An antibody Fv against a Thomasclavelia methyltransferase domain protein

The starting design was an antibody Fv set against a methyltransferase domain protein from Thomasclavelia. Binding was never measured, and all structures and outcomes described here are computed predictions.

Target sequence: MLFIEYTYNQFCPNAKILDIGCGDGTIWLNNQNKISNNISITLADISLKMLEECQNNTQHLPQIKTIEEADCYYLPYLDKSFDVVIANHVFMYFDDLPKALQEINRILKDDGIL

Starting design: VH: DVQLQESGPSLVKPSQTLSLTCSVTGDPITLSTWSWIRKFPGNRLEYMGFVNGEGETYYNPSLKSRISITRDTSKNQYYLDLNSVTTEDTATYYCANLHRGYWGQGTLVTVSA VL: DIVLTQSPATLSVTPGNSVSLSCRASQSVDKILHWYQQKSHESPRLLIKYATTLESGIPSRFSGSGSGTDFTLSINSVETEDFGMYFCQQRYSHPDTFGGGTKLEIK

Predicted complex (target, then binder):
């Protein structure tokens, strides 16, 4: 919640955001009025079933650019491609937390925020 | 049930472009990351590259100047183009979703004069 | 690129016996190592993800162990359908790399 409000109040034009472990996307749906109009959001989860629900819940939101399956130990994104990575409540599920953090650090821009 | 099927020519002449199609059924290709892998004679496997759900591509540096991976989301297909082939590009080519462990049956492409 | 060295190149076994296949990485890949089986004229079949996690539908006689640079695929009580090629794959560092394979054949 606090993160979405910061994004709404931030003047970071065209920020690219990745939500790892997005689940059914409820956080974005429930806060849709607070989402800045000029950001791009990628929603990722390991569970395709959750992503189907996520698509149903969030596909009407223009800020949500991509919803896709992704593995936290092998993120299918280029180096330094995201301004913000969100990983709410997912770290307890990582068997290899150092590798997951290494991948997140790889895809974050040098001044990016986790 | 996701299924992948490679298609394309089985014979390509040196210096030409090798072009293959992967047809995906079961899930939209926009929801995942899709790869090309090849197996040379002698069982050596080489990872070639991927296209992700955003449409971004990664290419193995060993192939970067010659490889292109594209997709057509309306046909649920993705493609491999390998330029300027030589006989050393003779291999069985696989399309795959490595996250889920699904591979196509493979297609042998022979590069010969 | 991270080199994966599989040994032995060929392993002959009588059905009913147990075997272990080795995969060694040129540098640490943590646990980001996967095992595949490939029989003649078939596509690779994923057996184990992340060194130790058995994929759904794979018989429990298969198991994996190791981390870092040394990994083992074990098959307890080999069955006739288990003969074929076995490959390891790392996805720790781009590009992905594969081992040269171990051929499991009937003694």
């Amino acid at each position: 919640m606090l993160f979405i409000e910061y994004t709404y109040n931030q003047f970071c034009p065209n920020a690219k955001i990745l939500d790892i472990g997005c689940g059914d996307g409820t956080i974005w749906l429930n806060n849709q009025n607070k989402i800045s109009n000029n950001i791009s959001i990628t929603l990722a989860d390991i569970s395709l079933k959750m992503l189907e629900e996520c698509q149903n819940n969030t596909q009407h939101l223009p800020q949500i650019k991509t919803i896709e399956e992704a593995d936290c130990y092998y993120l299918p994104y280029l180096d330094k491609s995201f301004d913000v990575v969100i990983a709410n409540h997912v770290f307890m599920y990582f068997d290899d937390l150092p590798k997951a953090l290494q991948e997140i650090n790889r895809i974050l821009k040098d001044d990016g925020i986790l | 049930d996701v299924q992948l099927q490679e298609s394309g020519p089985s014979l390509v002449k040196p210096s030409q472009t090798l072009s293959l199609t992967c047809s995906v059924t079961g899930d939209p290709i926009t929801l995942s990351t899709w790869s090309w892998i090849r197996k040379f004679p002698g069982n050596r496997l080489e990872y070639m590259g991927f296209v992700n759900g955003e449409g971004e591509t990664y290419y193995n540096p060993s192939l970067k100047s010659r490889i292109s991976i594209t997709r057509d989301t309306s046909k649920n297909q993705y493609y491999l183009d390998l330029n300027s082939v030589t006989t050393e590009d003779t291999a069985t080519y696989y399309c795959a979703n490595l996250h889920r462990g699904y591979w196509g049956q493979g297609t042998l492409v022979t590069v010969s004069a | 690129d991270i080199v994966l060295t599989q040994s032995p190149a060929t392993l002959s076994v009588t059905p009913g016996n147990s075997v272990s296949l080795s995969c060694r990485a040129s540098q640490s890949v943590d646990k980001i190592l996967h095992w595949y089986q490939q029989k003649s004229h078939e596509s690779p079949r994923l057996l184990i993800k992340y060194a130790t996690t058995l994929e759904s539908g794979i018989p429990s006689r298969f198991s994996g162990s190791g981390s870092g640079t040394d990994f083992t695929l074990s098959i307890n009580s080999v069955e006739t359908e288990d003969f074929g090629m076995y490959f390891c794959q790392q996805r720790y560092s781009h590009p992905d790399t594969f081992g040269g394979g171990t051929k499991l054949e009937i003694k």

Numbering is sequential along each chain. Binder residues carry the prefix VH or VL, and unprefixed residues belong to the target.

VH lay along the target strand from T66 to E69 and reached P76 in the following loop. VL met that loop at D71, Y73 and Y74, and a helix at K99 and Q102. Each step mutated the template, meaning the best design so far, which was replaced only when a variant scored above it.

Step 1. VH S32R and VL Y92R replaced a serine hydrogen-bonded to E69 and a tyrosine that engaged K99 and Q102. The pair scored below the template. No reliable pose emerged. An arginine beside the positive K99 may have been unfavorable, but neither mutation was tested alone.

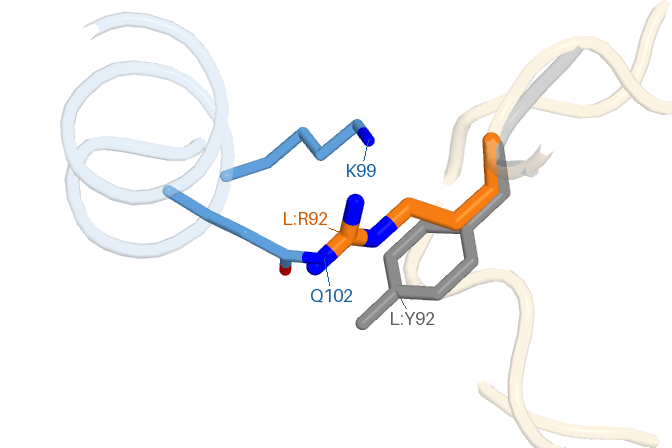
VL Y92R near K99 and Q102, laid onto the template's pose, with the old side chain gray, the new one orange and target residues blue. Throughout, dashed lines are the polar contacts of just the one model drawn; a bond that most other predictions lack is treated as absent in the text.

Step 2. VL D30G removed an acid near the target's D96, while VL Y92R again replaced the tyrosine against K99. This variant scored below the template and could not be placed with confidence. The shared arginine became a suspect, although glycine could also have loosened CDR-L1.

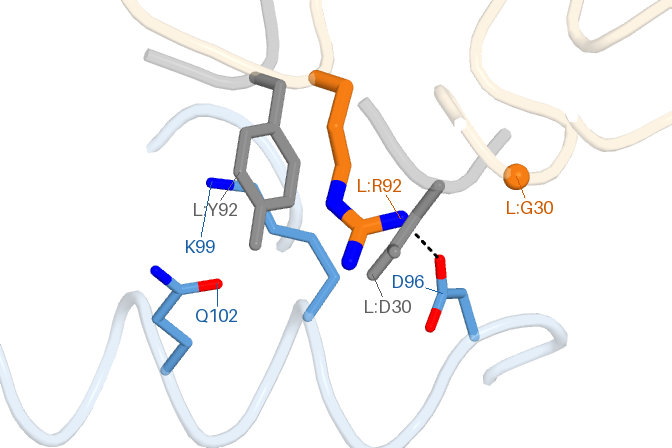
VL D30G and VL Y92R with target residues D96, K99 and Q102.

Step 3. VH H99R changed a CDR-H3 histidine that rested against I46, E69 and D71. It scored below the template, and its pose was uncertain. Despite the neighboring acids, a positive charge was not enough, perhaps because the site suited a ring better than a long, flexible chain.

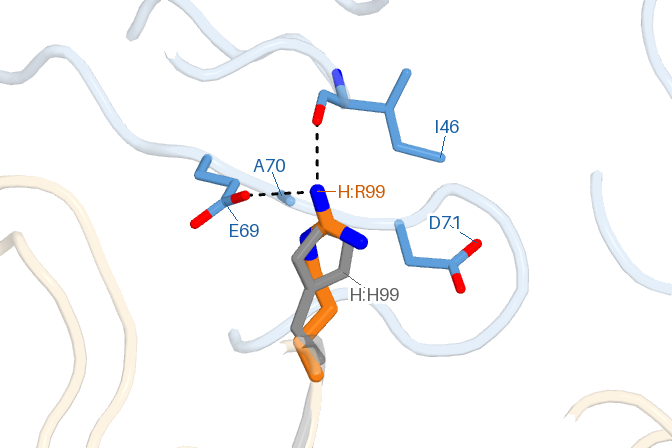
VH H99R among I46, E69, A70 and D71.

Step 4. VH N52Y and VH E56Y replaced an asparagine bonded to the P76 backbone and a glutamate that grazed K16, Y77 and L78. The result scored far below the template. No dependable structure was available to explain it, though the rings may have crowded CDR-H2 and cost it the backbone bond.

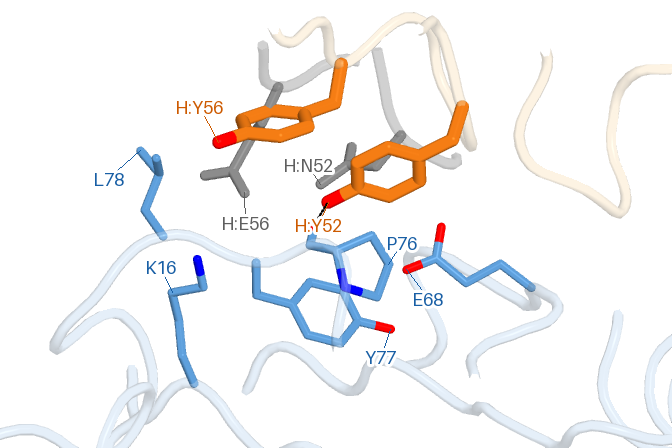
VH N52Y and VH E56Y with K16, E68, P76, Y77 and L78.

Step 5. VH F50K replaced a ring lying on P76, and VH R100A removed an arginine that leaned on L48 and formed a salt bridge with E69. Together they scored far below the template, with no settled pose. Burying a lysine and losing the salt bridge were both plausible costs.

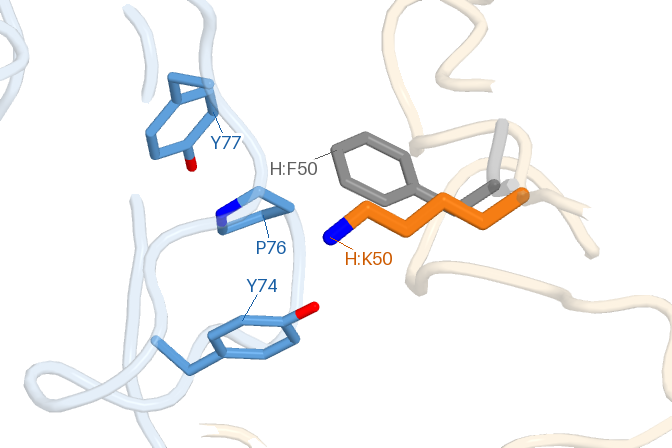
VH F50K beside Y74, P76 and Y77.

Step 6. VH E56D shortened the glutamate at the fringe of K16, Y77 and L78. It scored about level with the template and was not kept. The aspartate brushed only K16, and VH E54 lost its packing on Y77, suggesting that these contacts mattered little at this stage.

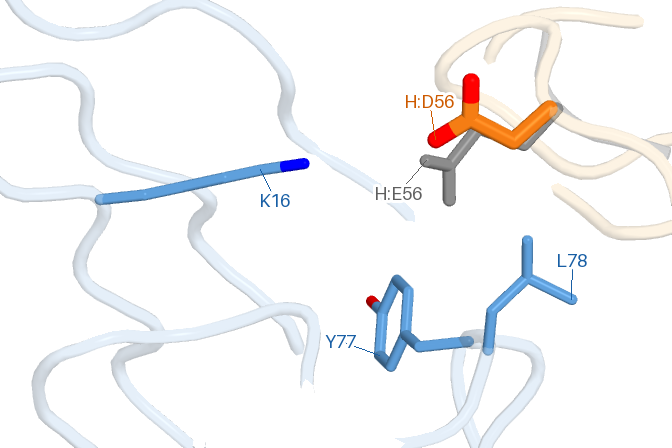
VH E56D near K16, Y77 and L78.

Step 7. VH E54I replaced a glutamate that paired with K16, bonded to T42 and lay on T66 and Y77, close to the like-charged E68. With it, VH H99Y replaced the histidine against I46, E69 and D71. The variant scored above the template, and both mutations were carried forward. The isoleucine kept the packing on T66 and Y77, while the tyrosine spread over E69, A70, D71, Y74 and P76 and bonded to the Y74 backbone. Relief of repulsion, a better-filled site, or both probably outweighed the lost polar contacts.

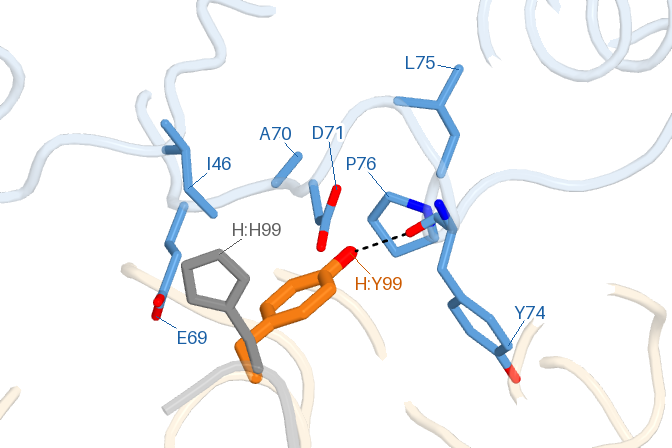
VH H99Y with I46, E69, A70, D71, Y74 and P76.

Step 8. VL Y92N exchanged the tyrosine that lay against K99 and bonded to it through the main chain. The variant scored on a par with the template, which stayed in place. Asparagine kept the main-chain bond and added a side-chain bond to K99, which may have offset the lost packing.

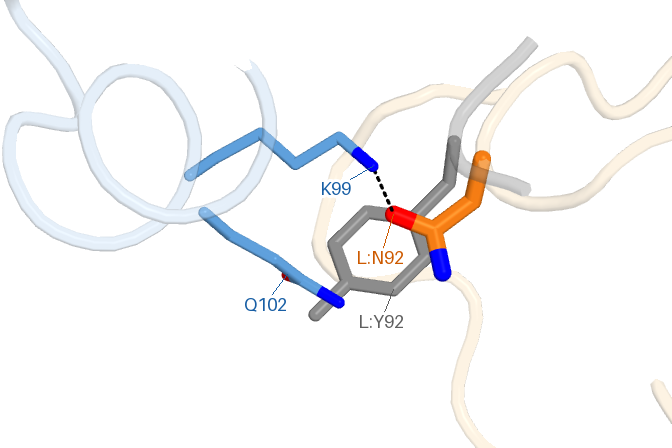
VL Y92N beside K99 and Q102.

Step 9. VH Y58D altered a tyrosine that had no lasting contact with the target. It scored below the template. The aspartate made none either, but VL H94 lost its hydrogen bond to Y74 and VL D96 its packing there. The ring may therefore have supported neighboring binder loops.

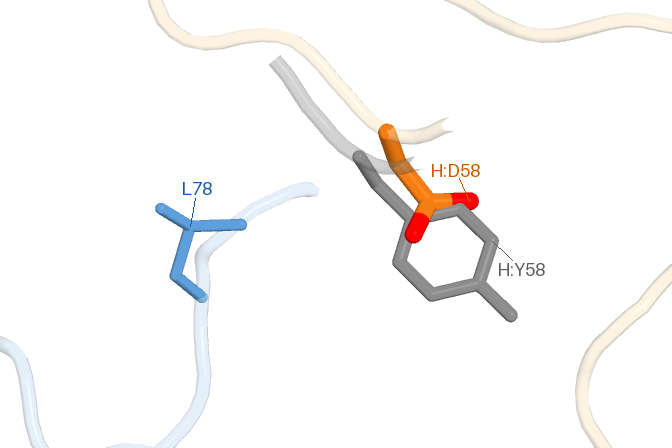
VH Y58D with L78.

Step 10. VH L31F changed a residue joined to E69 backbone to backbone, and VL D96K reversed the charge of an aspartate bonded to Y74. The pair scored far below the template. No trustworthy pose was obtained, so the contacts could not show which mutation was responsible.

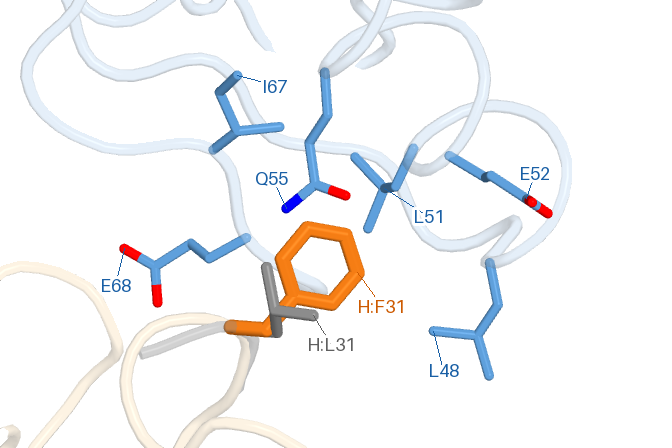
VH L31F, laid onto the template's pose, near L48, L51, E52, Q55 and I67.

Step 11. VH L31R replaced the same leucine, whose only steady contact was the backbone bond to E69. It scored above the template and was adopted. Arginine preserved that bond, lay against L51 and I67, and hydrogen-bonded to Q55. Its aliphatic stem and polar tip apparently suited a hydrophobic patch with a polar rim.

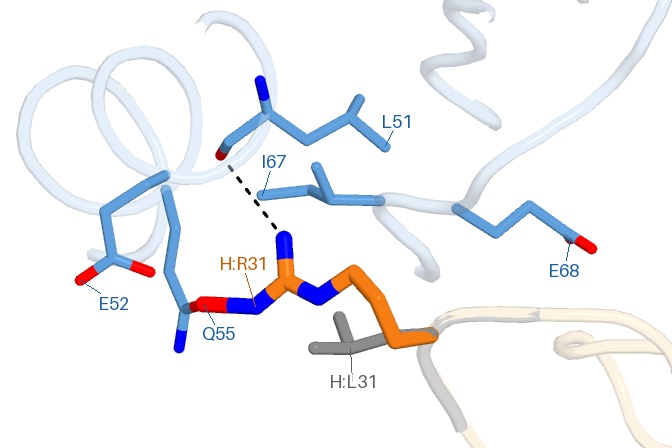
VH L31R with L51, E52, Q55, I67 and E68.

Step 12. VH F50P removed the phenyl ring that now touched both Y74 and P76. The mutant scored below the template. Proline made no stable target contact, and new contacts from VH E56 and VH Y58 evidently did not compensate. Its constrained backbone may have added to the cost.

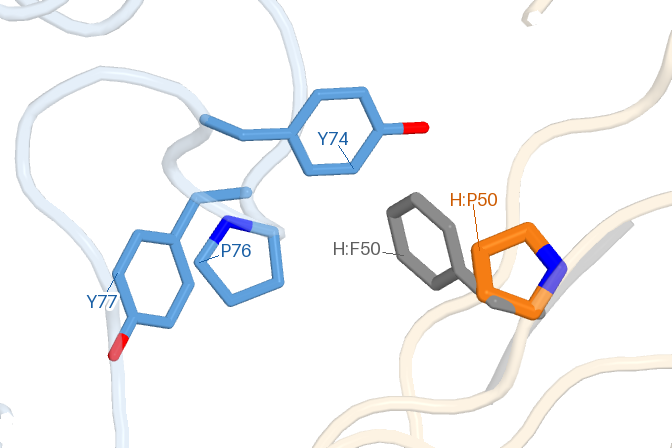
VH F50P near Y74, P76 and Y77.

Step 13. VH R100K exchanged the arginine that rested on L48 and E69 and paired with the latter's charge. This scored below the template. Lysine retained the salt bridge but lost the packing on both residues, implying that the broad guanidinium group contributed shape as well as charge.

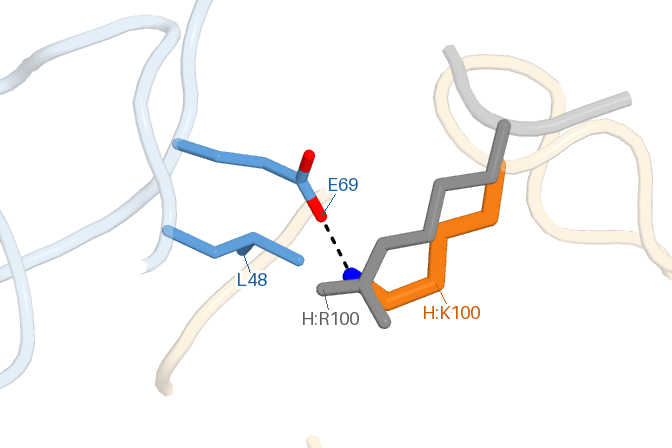
VH R100K with L48 and E69.

Step 14. VL H94R and VL D96Y replaced CDR-L3 residues that each packed against Y74 and hydrogen-bonded to it. The double mutant scored above the template and succeeded it. Arginine bonded to the backbone of L75 and Y77, despite lying near the positive R106, while the tyrosine only skimmed Y74 and L75. VH L98 also came to rest on Y74. The gain may have come from the backbone bonds or from repacking around Y74, and could not be assigned to either mutation.

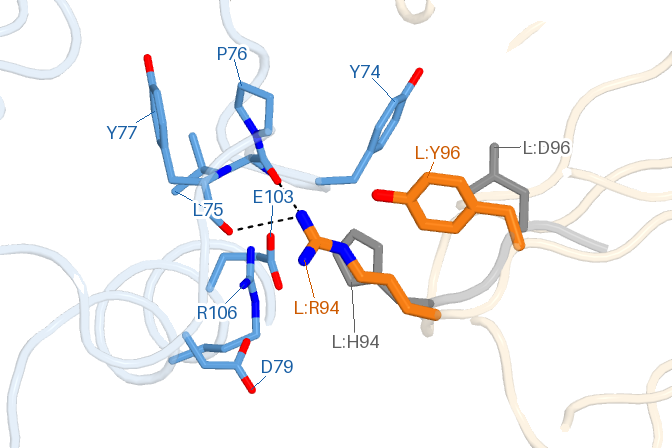
VL H94R and VL D96Y with Y74, L75, P76, Y77 and R106.

Step 15. VH T30H changed a threonine at the edge of I67 and E68, and VH F50L replaced the ring on P76. They scored below the template. Histidine remained peripheral, leucine hardly reached P76, and Y74 lost contacts with VH L98 and VL H34. Loss of the ring was the likelier cause, in keeping with step 12.

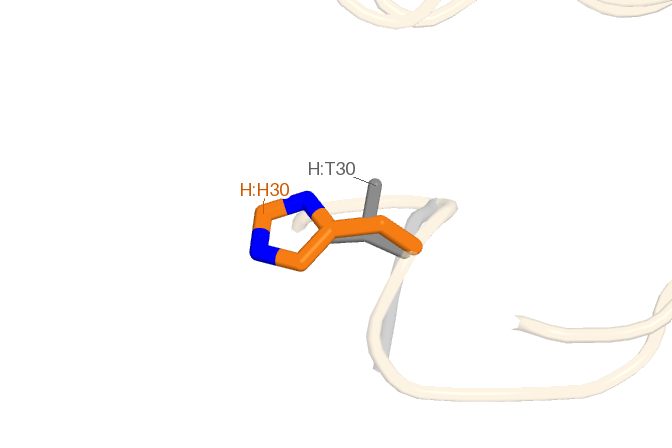
VH T30H, with no target residue near enough to be drawn.

Step 16. VH T30M altered the same threonine, while VH Y99W enlarged the tyrosine fitted against E69, A70, D71 and Y74. This combination scored far below the template. Methionine stayed marginal, tryptophan held only Y74, and VH R31, VH S32 and VH I54 each lost contact with a target partner or part of their hold on it. The indole was probably too bulky, although it was not tested alone.

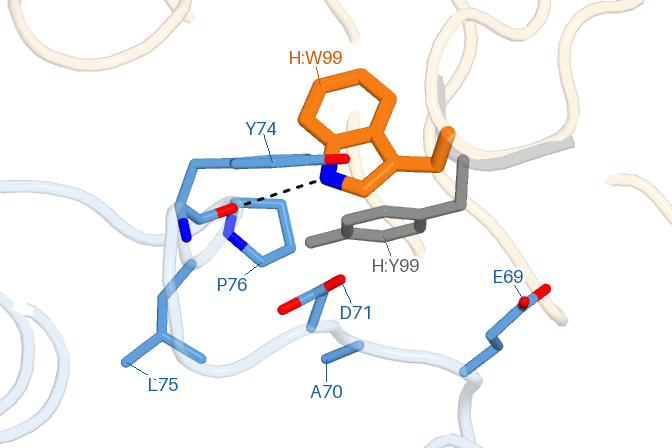
VH Y99W among E69, A70, D71, Y74, L75 and P76.

Step 17. VL Y96F removed the hydroxyl from a tyrosine in light contact with Y74 and L75. It scored below the template. Phenylalanine had no persistent target contact, VL R94 lost its bond to Y77, and VH L98 and VL H34 lost their contacts with Y74. The hydroxyl may have helped to position these neighbors.

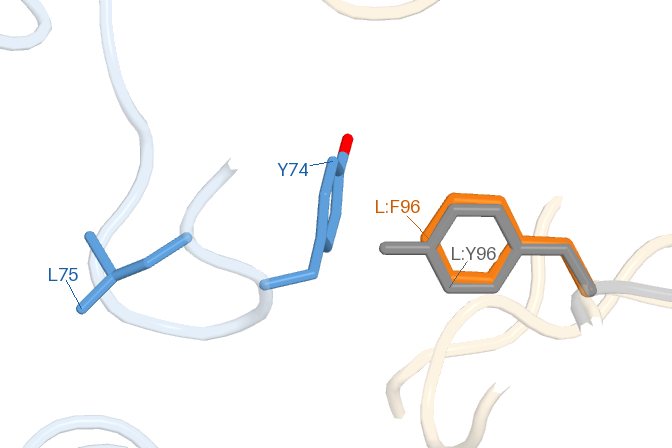
VL Y96F beside Y74 and L75.

Step 18. VH R31S shortened the arginine spanning L51, Q55 and I67, and VH R100E reversed the charge of the one engaging I46, L48 and E69. The variant scored far below the template and had no well-defined pose. Serine presumably could not span the patch, and glutamate would be expected to repel E69.

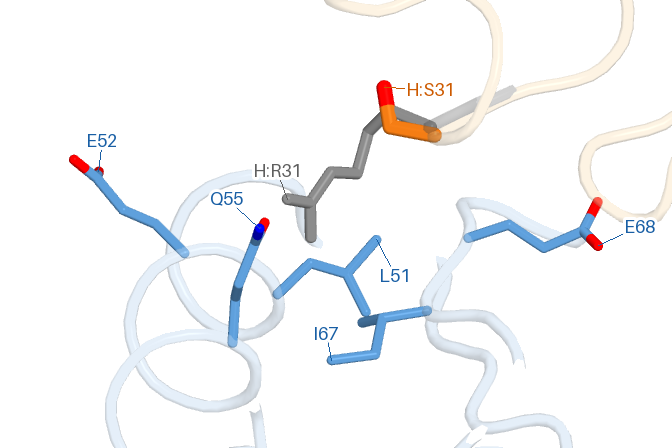
VH R31S with L51, E52, Q55, I67 and E68.

The best design overall came from step 14 and scored far above the start, with a confidently predicted interface. It carried VH L31R, VH E54I, VH H99Y, VL H94R and VL D96Y.

Final design: VH: DVQLQESGPSLVKPSQTLSLTCSVTGDPITRSTWSWIRKFPGNRLEYMGFVNGIGETYYNPSLKSRISITRDTSKNQYYLDLNSVTTEDTATYYCANLYRGYWGQGTLVTVSA VL: DIVLTQSPATLSVTPGNSVSLSCRASQSVDKILHWYQQKSHESPRLLIKYATTLESGIPSRFSGSGSGTDFTLSINSVETEDFGMYFCQQRYSRPYTFGGGTKLEIK

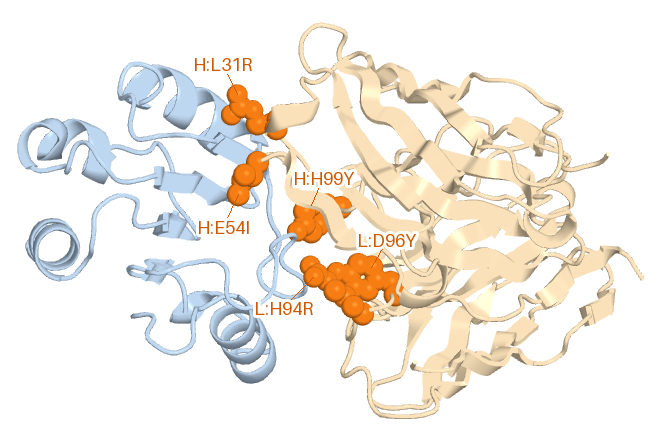
The final complex, with the target pale blue, the binder pale orange and side chains that differ from the start as orange spheres.

The predictions favored a binder that held both the strand around E69 and the loop from Y74 to Y77. On the strand side, this meant arginine at VH 100 for charge and packing, and arginine at VH 31 to reach L51, Q55 and I67. Tyrosine at VH 99, bridging strand and loop, was favored jointly with an uncharged, hydrophobic isoleucine at VH 54 near E68.

At the loop, the preferred design kept phenylalanine at VH 50 and asparagine at VH 52 against P76, and paired a backbone-bonding arginine at VL 94 with tyrosine at VL 96. That tyrosine and VH Y58 appeared worth keeping despite little direct contact, whereas VH 56 tolerated aspartate and VL 92 asparagine. The predictions argued against arginine at VH 99, loss of the VH 50 ring, and even lysine at VH 100. Tryptophan at VH 99, tyrosine at VH 52, arginine at VL 92 and lysine at VL 96 also looked best avoided, though only on the evidence of paired mutations.